Researcher: Which surface does this minibinder cover? The target is a FYVE-type domain-containing protein from Blepharisma stoltei, possibly just one domain of it.

Target sequence: MGHKQSKHPEFHRDRLKKEGYVTIISHNKEKRRWLVLSDRKLCYSLSLGTPPKNSTILNNKFRVISENSSPNSIECYLVNKKGKTQQWTIKCETVQEFRAWSLIIKHAQRPNWDDPRGALNCKVCNGKFSAMTRQHHCRKCGQAVCKKDSKLRETIPEFGYDTRVRVCKMCAGKQINEVSETLT

Starting binder, 63 residues: DIRKRLERLYERLQIILNFIAAEMEKYSGSTDENSKIIFDDLIIIYLETKDLQYQLEEEIDEI

Predicted complex (target, then binder):
């Protein structure tokens, strides 16, 4: 017997994990590092099986500055686990690795959605959800919102949303770093 | 009607995503270069298919 699939797969988020060796470029030095992306956390260590040397959360303080300024490279601006602002350049050996890392990082930046079972009211107007007022989710902040307060559509290239997607009134027109993310 | 047909397509895409995820488990953690390439291809296909499913969900909501 198959379990019925949810209409809103973002709520049951099937986040992918990727790991592998890359070159991390910092202060004009190239260092081979084991890079791991899991559960919106990007960390690197000296090698597979060693403790993480550095890490960041792919929240609204993380952003990709550029891609392919150097071949197969992703330049990122971020705040690490110690609260320090840093720039990482992630250099991949192949175009295929670069494409996979680039895409999975964009997807991992997407906010978690409010749990629809626990979201009773629109986060914008505080109106109750009901048969007449259906629940939706803002793609920029992940909050549960009603149709009235989420009529606008925007692309969000940072999250890999290259077609227009639902955004709420509070997020419309804002940069990603200006948006309050749903915590937990 | 058109809504029901699109909802069936959405569910079919979910079956495809589940198959891709299962294939990714077979190649997860592989050290072999061909297996690494296959895994990266599966990541790309999975994520692009997932986005297609999100786009379809938006179309269903507009009907």
């Amino acid at each position: 017997m198959g379990h019925k699939q949810s209409k809103h797969p973002e709520f049951h988020r099937d986040r992918l994990k990727k790991e592998g060796y890359v070159t991390i470029i910092s202060h004009n030095k190239e260092k081979r590092r084991w890079l791991v992306l899991s559960d919106r956390k990007l960390c690197y260590s000296l090698s597979l099986g060693t403790p993480p040397k550095n890490s960041t959360i792919l929240n609204n303080k993380f952003r990709v500055i550029s891609e392919n300024s150097s071949p197969n490279s992703i330049e990122c601006y971020l705040v690490n686990k110690k609260g320090k602002t840093q720039q990482w350049t992630i250099k991949c050996e192949t175009v295929q690795e670069f494409r996979a890392w680039s895409l999975i990082i964009k997807h991992a930046q997407r906010p978690n959605w409010d749990d629809p079972r626990g979201a009773l009211n629109c986060k914008v107007c505080n109106g109750k959800f009901s048969a007449m007022t259906r629940q939706h989710h803002c793609r920029k902040c992940g909050q549960a919102v009603c149709k009235k307060d989420s009529k606008l559509r925007e692309t969000i290239p940072e999250f890999g949303y290259d077609t227009r997607v639902r955004v709420c009134k509070m997020c419309a027109g804002k940069q990603i770093n200006e948006v309050s993310e749903t915590l937990t | 009607d058109i809504r029901k047909r699109l909802e069936r397509l959405y569910e079919r895409l979910q079956i495809i995503l589940n198959f891709i995820a299962a294939e990714m488990e077979k190649y997860s953690g592989s050290t072999d270069e061909n297996s690494k390439i296959i895994f990266d291809d599966l990541i790309i296909i999975y994520l692009e298919t997932k986005d297609l499913q999100y786009q379809l969900e938006e179309e269903i909501d507009e009907i």

Modeller: It covers a hydrophobic patch formed by a target helix and a neighbouring loop, bordered by charged side chains, many of them basic. The binder's second helix lies across this patch, while its first helix reaches the target's N-terminal segment. All structures and outcomes here are computed, not measured, with each effect judged by comparing predicted interfaces.

Researcher: What comes of T31Y in the binder's loop and F39Y in its second helix?

Modeller: The design is predicted to bind better and becomes the current lead. T31 has no stable partner, whereas the larger Y31 hydrogen-bonds to target E19 and rests against E19, W34 and L48. F39 only grazes target K17, but tyrosine adds a hydroxyl and bonds to that residue's backbone. Either replacement could account for the gain.

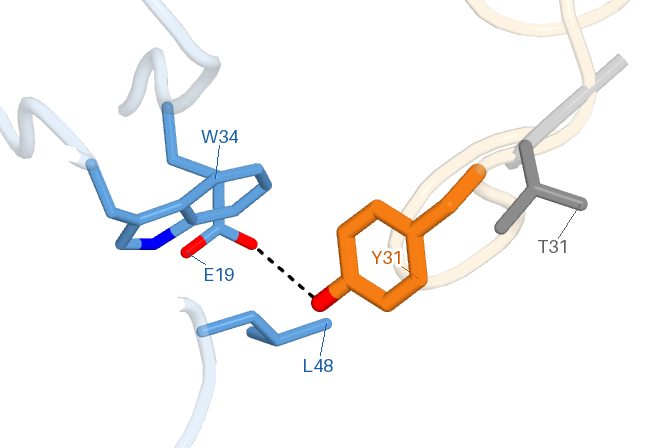
T31Y, with the old side chain in gray, the new one in orange and target E19, W34 and L48 in blue. In every panel, a dashed line is a polar contact in that particular model; the text goes by what most predictions agree on, which may be fewer bonds.

Researcher: And Y39W with L47Q, both in the second helix?

Modeller: The modelled interface deteriorates sharply, so the current lead stays. W39 keeps the backbone bond to target K17. L47, however, nestles among target L16, L103, I104 and H107, and glutamine retains only H107. The binder shifts, and its Y31 loses target E19. A polar amide in that hydrophobic patch is the likelier cause.

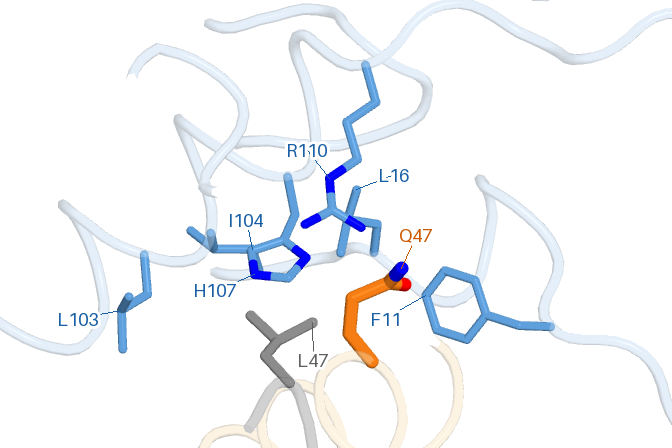
L47Q among target L16, L103, I104 and H107.

Researcher: How do D40N and Y54D fare on that same helix?

Modeller: They are predicted to be very damaging and are dropped. D40 forms a salt bridge with target K18, which neutral N40 hardly reaches. Y54 lays its ring against target E10, W113 and Y161, while D54 pairs with target R139 instead. The binder sits differently, suggesting that the new charge pair cannot make up for what is lost.

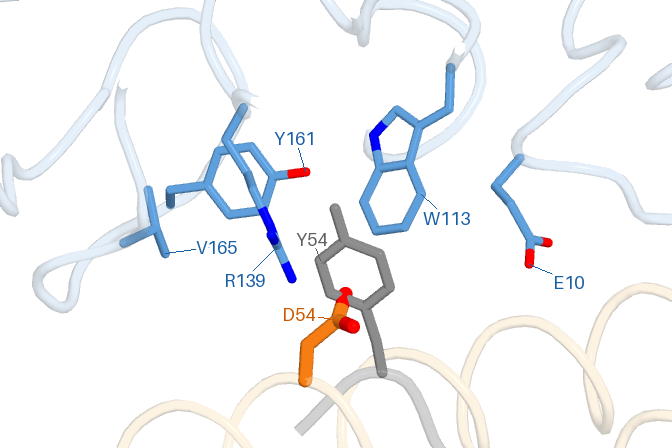
Y54D with target E10, W113, R139 and Y161.

Researcher: What about E11R and M24W in the first helix?

Modeller: This design is predicted to bind worse and is set aside. Position 11 has little contact either way. M24 leans on target L16, but the bulkier tryptophan meets target F11 instead. Binder I43 and Y46 also lose L16, so the large ring may disturb the packing around that leucine.

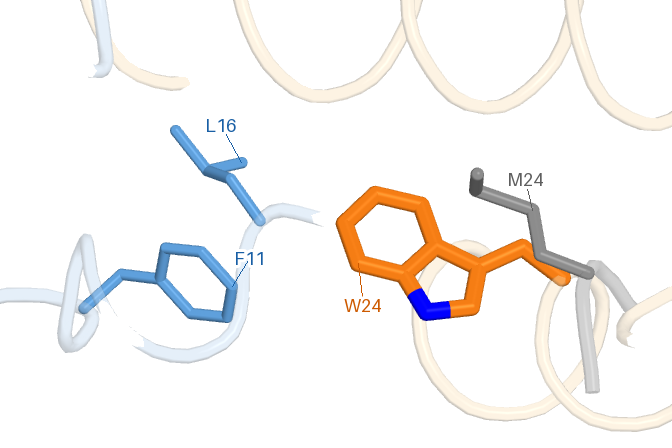
M24W beside target F11 and L16.

Researcher: What happens with N18D in the first helix and E62M in the second?

Modeller: Predicted binding is essentially unchanged, and so is the current lead. Binder position 18 has no lasting contact in either form. M62 gives up a salt bridge to target R153, and binder E57 loses its hydrogen bond to target H8, so both interactions appear dispensable here.

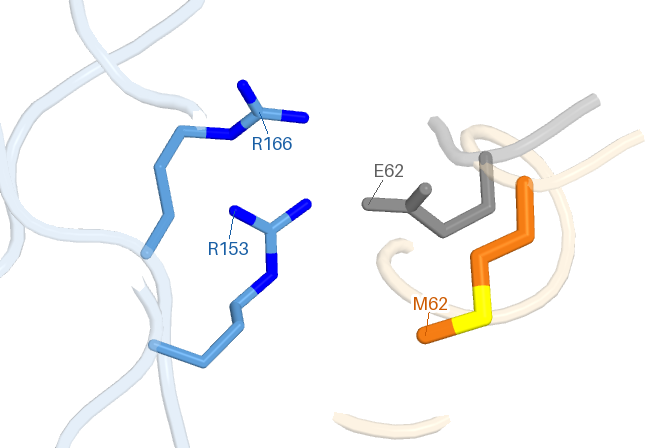
E62M with target R153 and R166.

Researcher: And L17V in the first helix with E57R in the second?

Modeller: The pair is predicted to be tolerated, with no gain to carry forward. Neither binder L17 nor V17 engages the target. E57 hydrogen-bonds to target H8, whereas arginine forms a salt bridge with target E10 but also approaches the positive R134. Attraction and repulsion may roughly cancel.

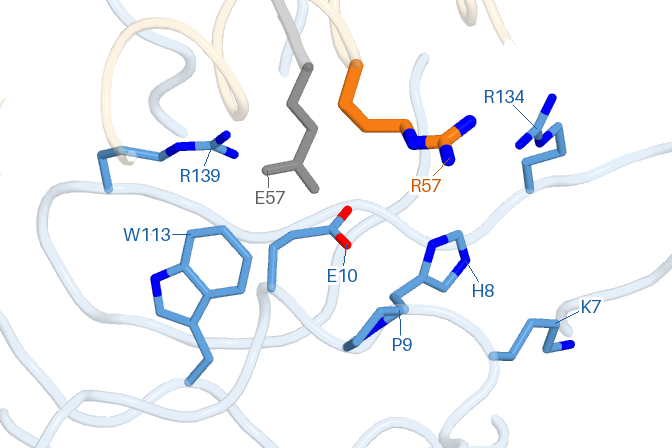
E57R near target H8, E10 and R134.

Researcher: Suppose the first helix takes Y10E and the second D51I.

Modeller: The modelled interface holds about level, and neither is kept. Y10's bonds to the backbone of target K7 and H8 disappear. So do D51's hydrogen bond to target H107 and salt bridge with R110, leaving isoleucine in only glancing contact. New interactions elsewhere, including a salt bridge from binder E48 to target R99, may compensate.

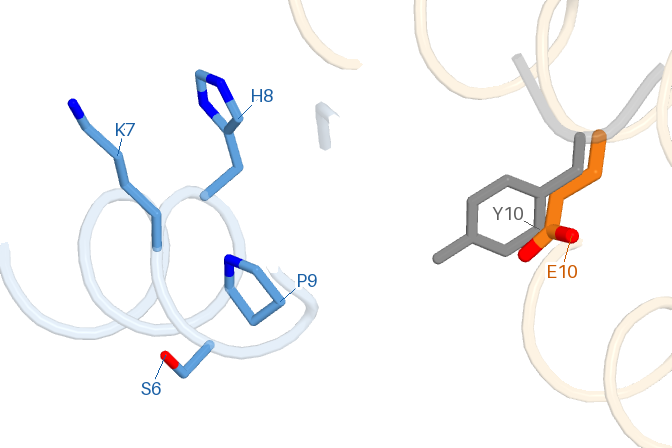
Binder Y10E alongside target K7, H8 and P9.

Researcher: What does Y10L do together with Y31I in the loop?

Modeller: The design is predicted to bind about as well as the current lead, which remains in place. Neither aliphatic side chain holds on to the target, so Y10's backbone bonds go, as do Y31's contacts with target E19, W34 and L48. The contacts do not explain why this costs so little, but it cautions against crediting Y31 alone for the earlier gain.

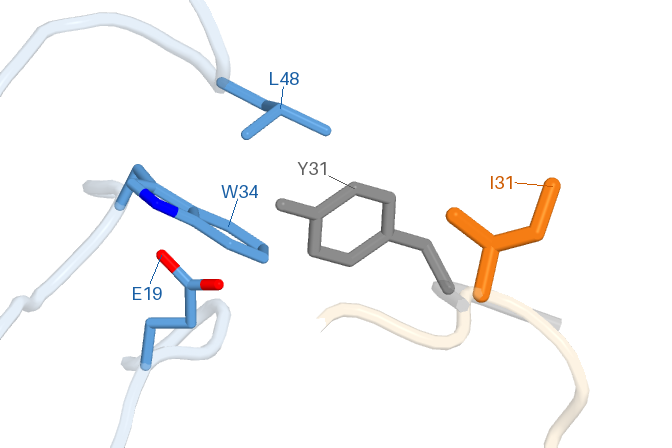
Y31I with target E19, W34 and L48.

Researcher: How about D40F and K50R in the second helix?

Modeller: Binding is predicted to be much worse, and both are discarded. F40 lies against target R99 and A100 but cannot replace the salt bridge to K18. K50 has only marginal contacts, while R50 comes close to target R110, a like charge. Either change could drive the accompanying shift, which separates binder M24 from target L16 and binder Y31 from target E19.

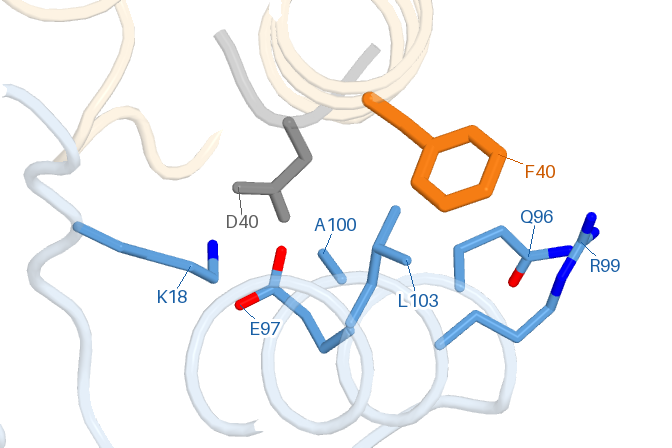
D40F near target K18, R99 and A100.

Researcher: And I43K with E57F, along the same helix?

Modeller: These are predicted to be severely damaging, so the current lead stands. I43 fits against target L16, K18 and I104, and lysine trades that packing for a bond to the backbone of target K17. F57 rests on target H8 and P9. The binder again slips, plausibly because position 43 now brings a charge to a largely nonpolar site.

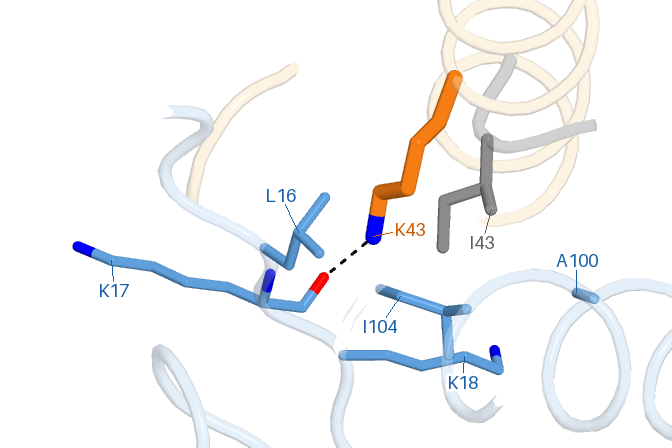
I43K among target L16, K17, K18 and I104.

Researcher: What follows from I37V and E57Q, also in the second helix?

Modeller: Both are predicted to be tolerated, without displacing the current lead. Binder position 37 bonds to target Q96 through its backbone, which valine does too. Q57 lets go of target H8, another sign that this contact matters little.

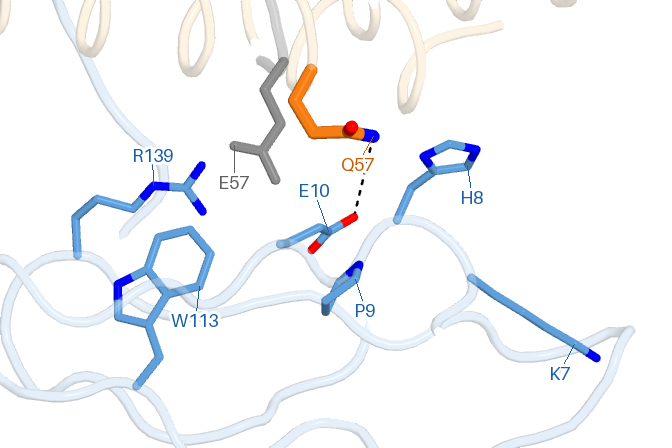
E57Q with target H8, P9 and E10.

Researcher: What about E33K and D40T in that helix?

Modeller: The modelled interface improves, making this the current lead. Position 33 has no steady partner before or after. D40 pairs with target K18 but sits near the negative E97, whereas uncharged T40 hydrogen-bonds to both and lies against Q96 and E97. Relieving repulsion while keeping polar bonds may be the benefit, though T40 is not tested alone. Binder Y54 also gains bonds to target T163 and the D162 backbone, while binder I43 loses target L16 and I104.

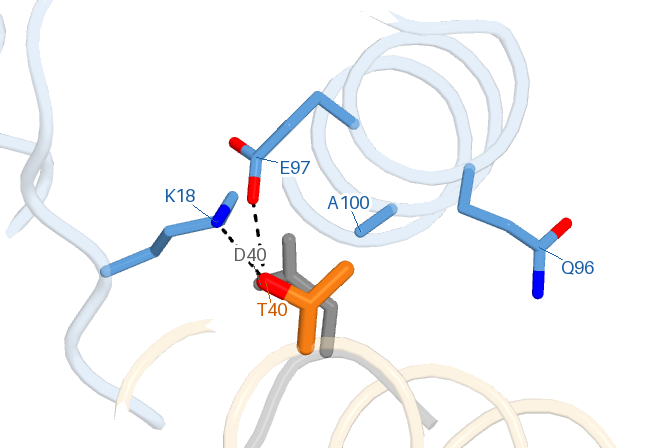
D40T with target K18, Q96, E97 and A100.

Researcher: From there, what do I44M and E57Y do in the second helix?

Modeller: The design is predicted to bind far worse and is not retained. Branched I44 touches target Q96, R99, A100 and L103, but flexible methionine keeps only R99 and A100. Y57 preserves E57's contact with target W113 and adds H8, while binder Y54 loses its new bonds. Since position 57 accepts arginine and glutamine, suspicion falls on M44, although both designs with an aromatic residue at 57 fare badly.

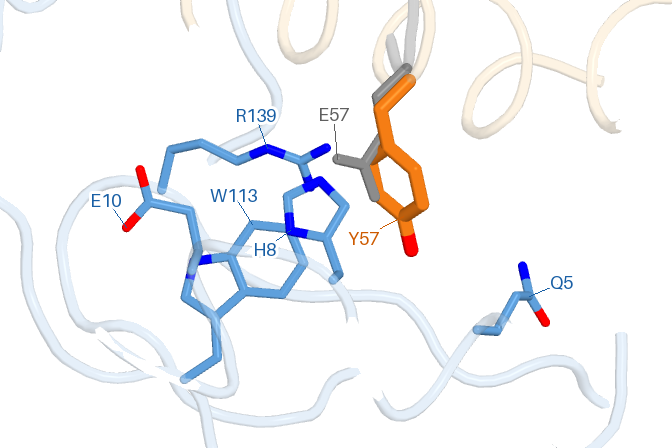
E57Y beside target H8, E10 and W113.

Researcher: And L47Y with E58L, on the same helix?

Modeller: The modelled interface deteriorates, and the current lead is unchanged. Y47 meets the same target residues as leucine, though perhaps with a poorer fit. L58 still touches target V165 but cannot form glutamate's salt bridge with R139 or its bond to the R166 backbone. Binder D51 also loses its bond to target H107. Those polar losses may explain the decline.

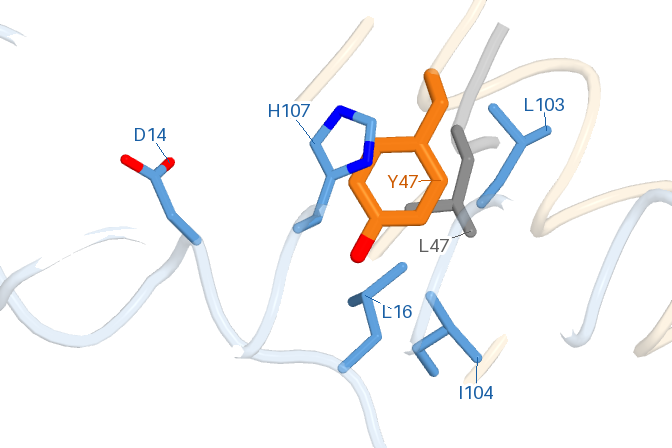
L47Y among target L16, L103, I104 and H107.

Researcher: How does R3H in the first helix fare with E48I in the second?

Modeller: The combination is predicted to be damaging and is left behind. H3 removes a close approach of like charges with target R134, which ought to help. But E48 pairs with target R99 and lies along L103, and isoleucine scarcely reaches either. Binder Y54 also loses target D162, T163 and V165. These losses seem to outweigh any relief.

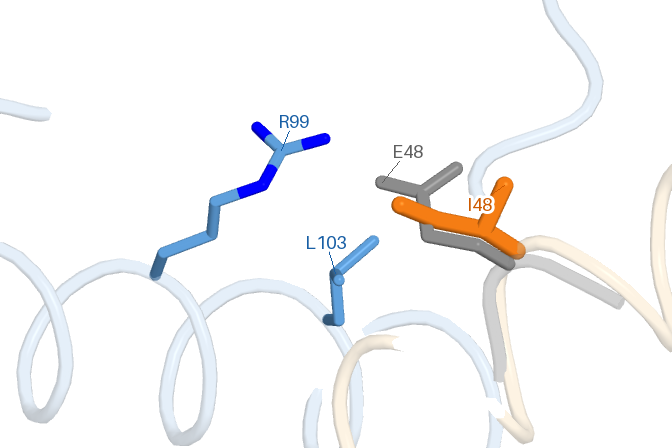
E48I with target R99 and L103.

Researcher: What of Y31R in the loop and E58D in the second helix?

Modeller: Predicted binding is worse, so neither carries forward. R31 keeps only target L48, losing E19 and W34. D58 still pairs with target R139 but, being shorter, misses V165 and the R166 backbone, and binder Y54 loses its hold on target Y161, D162 and T163. Given the earlier tolerance of Y31I, reach at position 58 may matter more.

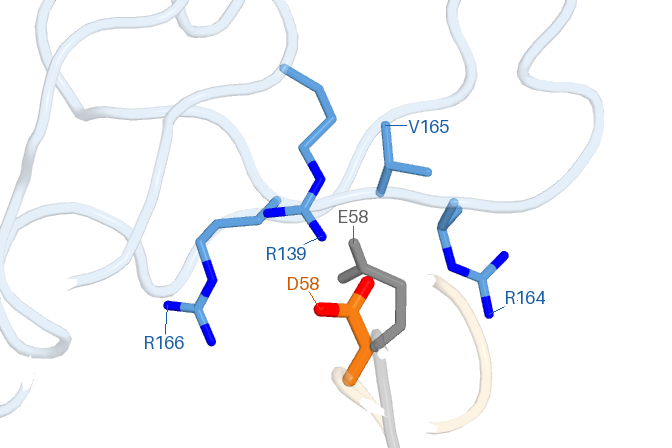
E58D near target R139, V165 and R166.

Researcher: And I43L with D51F in the second helix?

Modeller: The pair is predicted to be advantageous and gives a new current lead. I43 touches only target K18 at this stage, while leucine also recovers L16 and I104. F51 gives up aspartate's polar links to target H107 and R110 and spreads its ring over L103, K106, H107 and G160, a surface that I51 hardly engages. Binder Y46 and K50 gain polar contacts with target D14. Fuller hydrophobic coverage probably helps, though the two replacements cannot be separated.

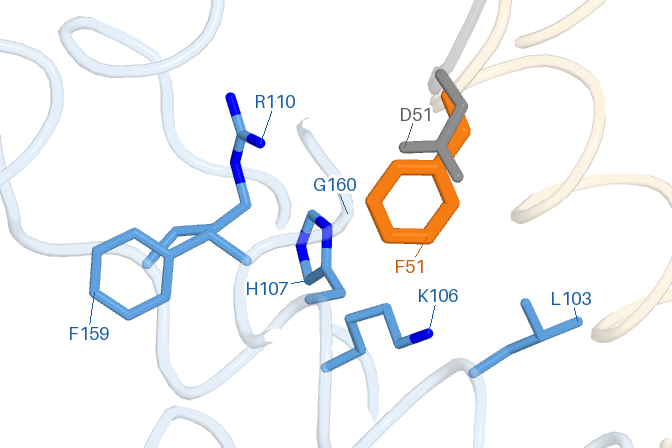
D51F with target L103, K106, H107, R110 and G160.

Researcher: Which design is best overall?

Modeller: That one, carrying T31Y, E33K, F39Y, D40T, I43L and D51F. It is predicted to bind far better than the starting binder, and its interface is modelled with confidence.

Final sequence: DIRKRLERLYERLQIILNFIAAEMEKYSGSYDKNSKIIYTDLLIIYLETKFLQYQLEEEIDEI

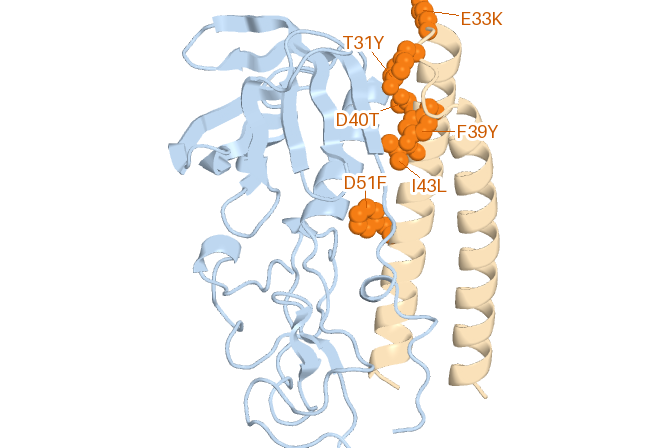
The whole final complex, with the target pale blue, the binder pale orange and side chains that differ from the start as orange spheres.

Researcher: So what does this target want from a binder?

Modeller: The predictions favor a second helix with a nonpolar centre: binder L43, I44, L47 and F51 covering target L16, A100, L103, I104 and H107. Around it, they favor a small, neutral hydrogen-bonding residue, T40, between target K18 and E97, and glutamates at binder positions 48 and 58 to reach target R99 and R139. Tyrosine appears to suit binder positions 39 and 54, while positions 10, 31 and 62 look more forgiving.

They disfavor polar or charged residues at binder positions 43 and 47, large rings at 24, 40, 47 and 57, methionine at 44, and aspartate at 54 or 58. Because the replacements all come in pairs, each of these preferences remains an inference.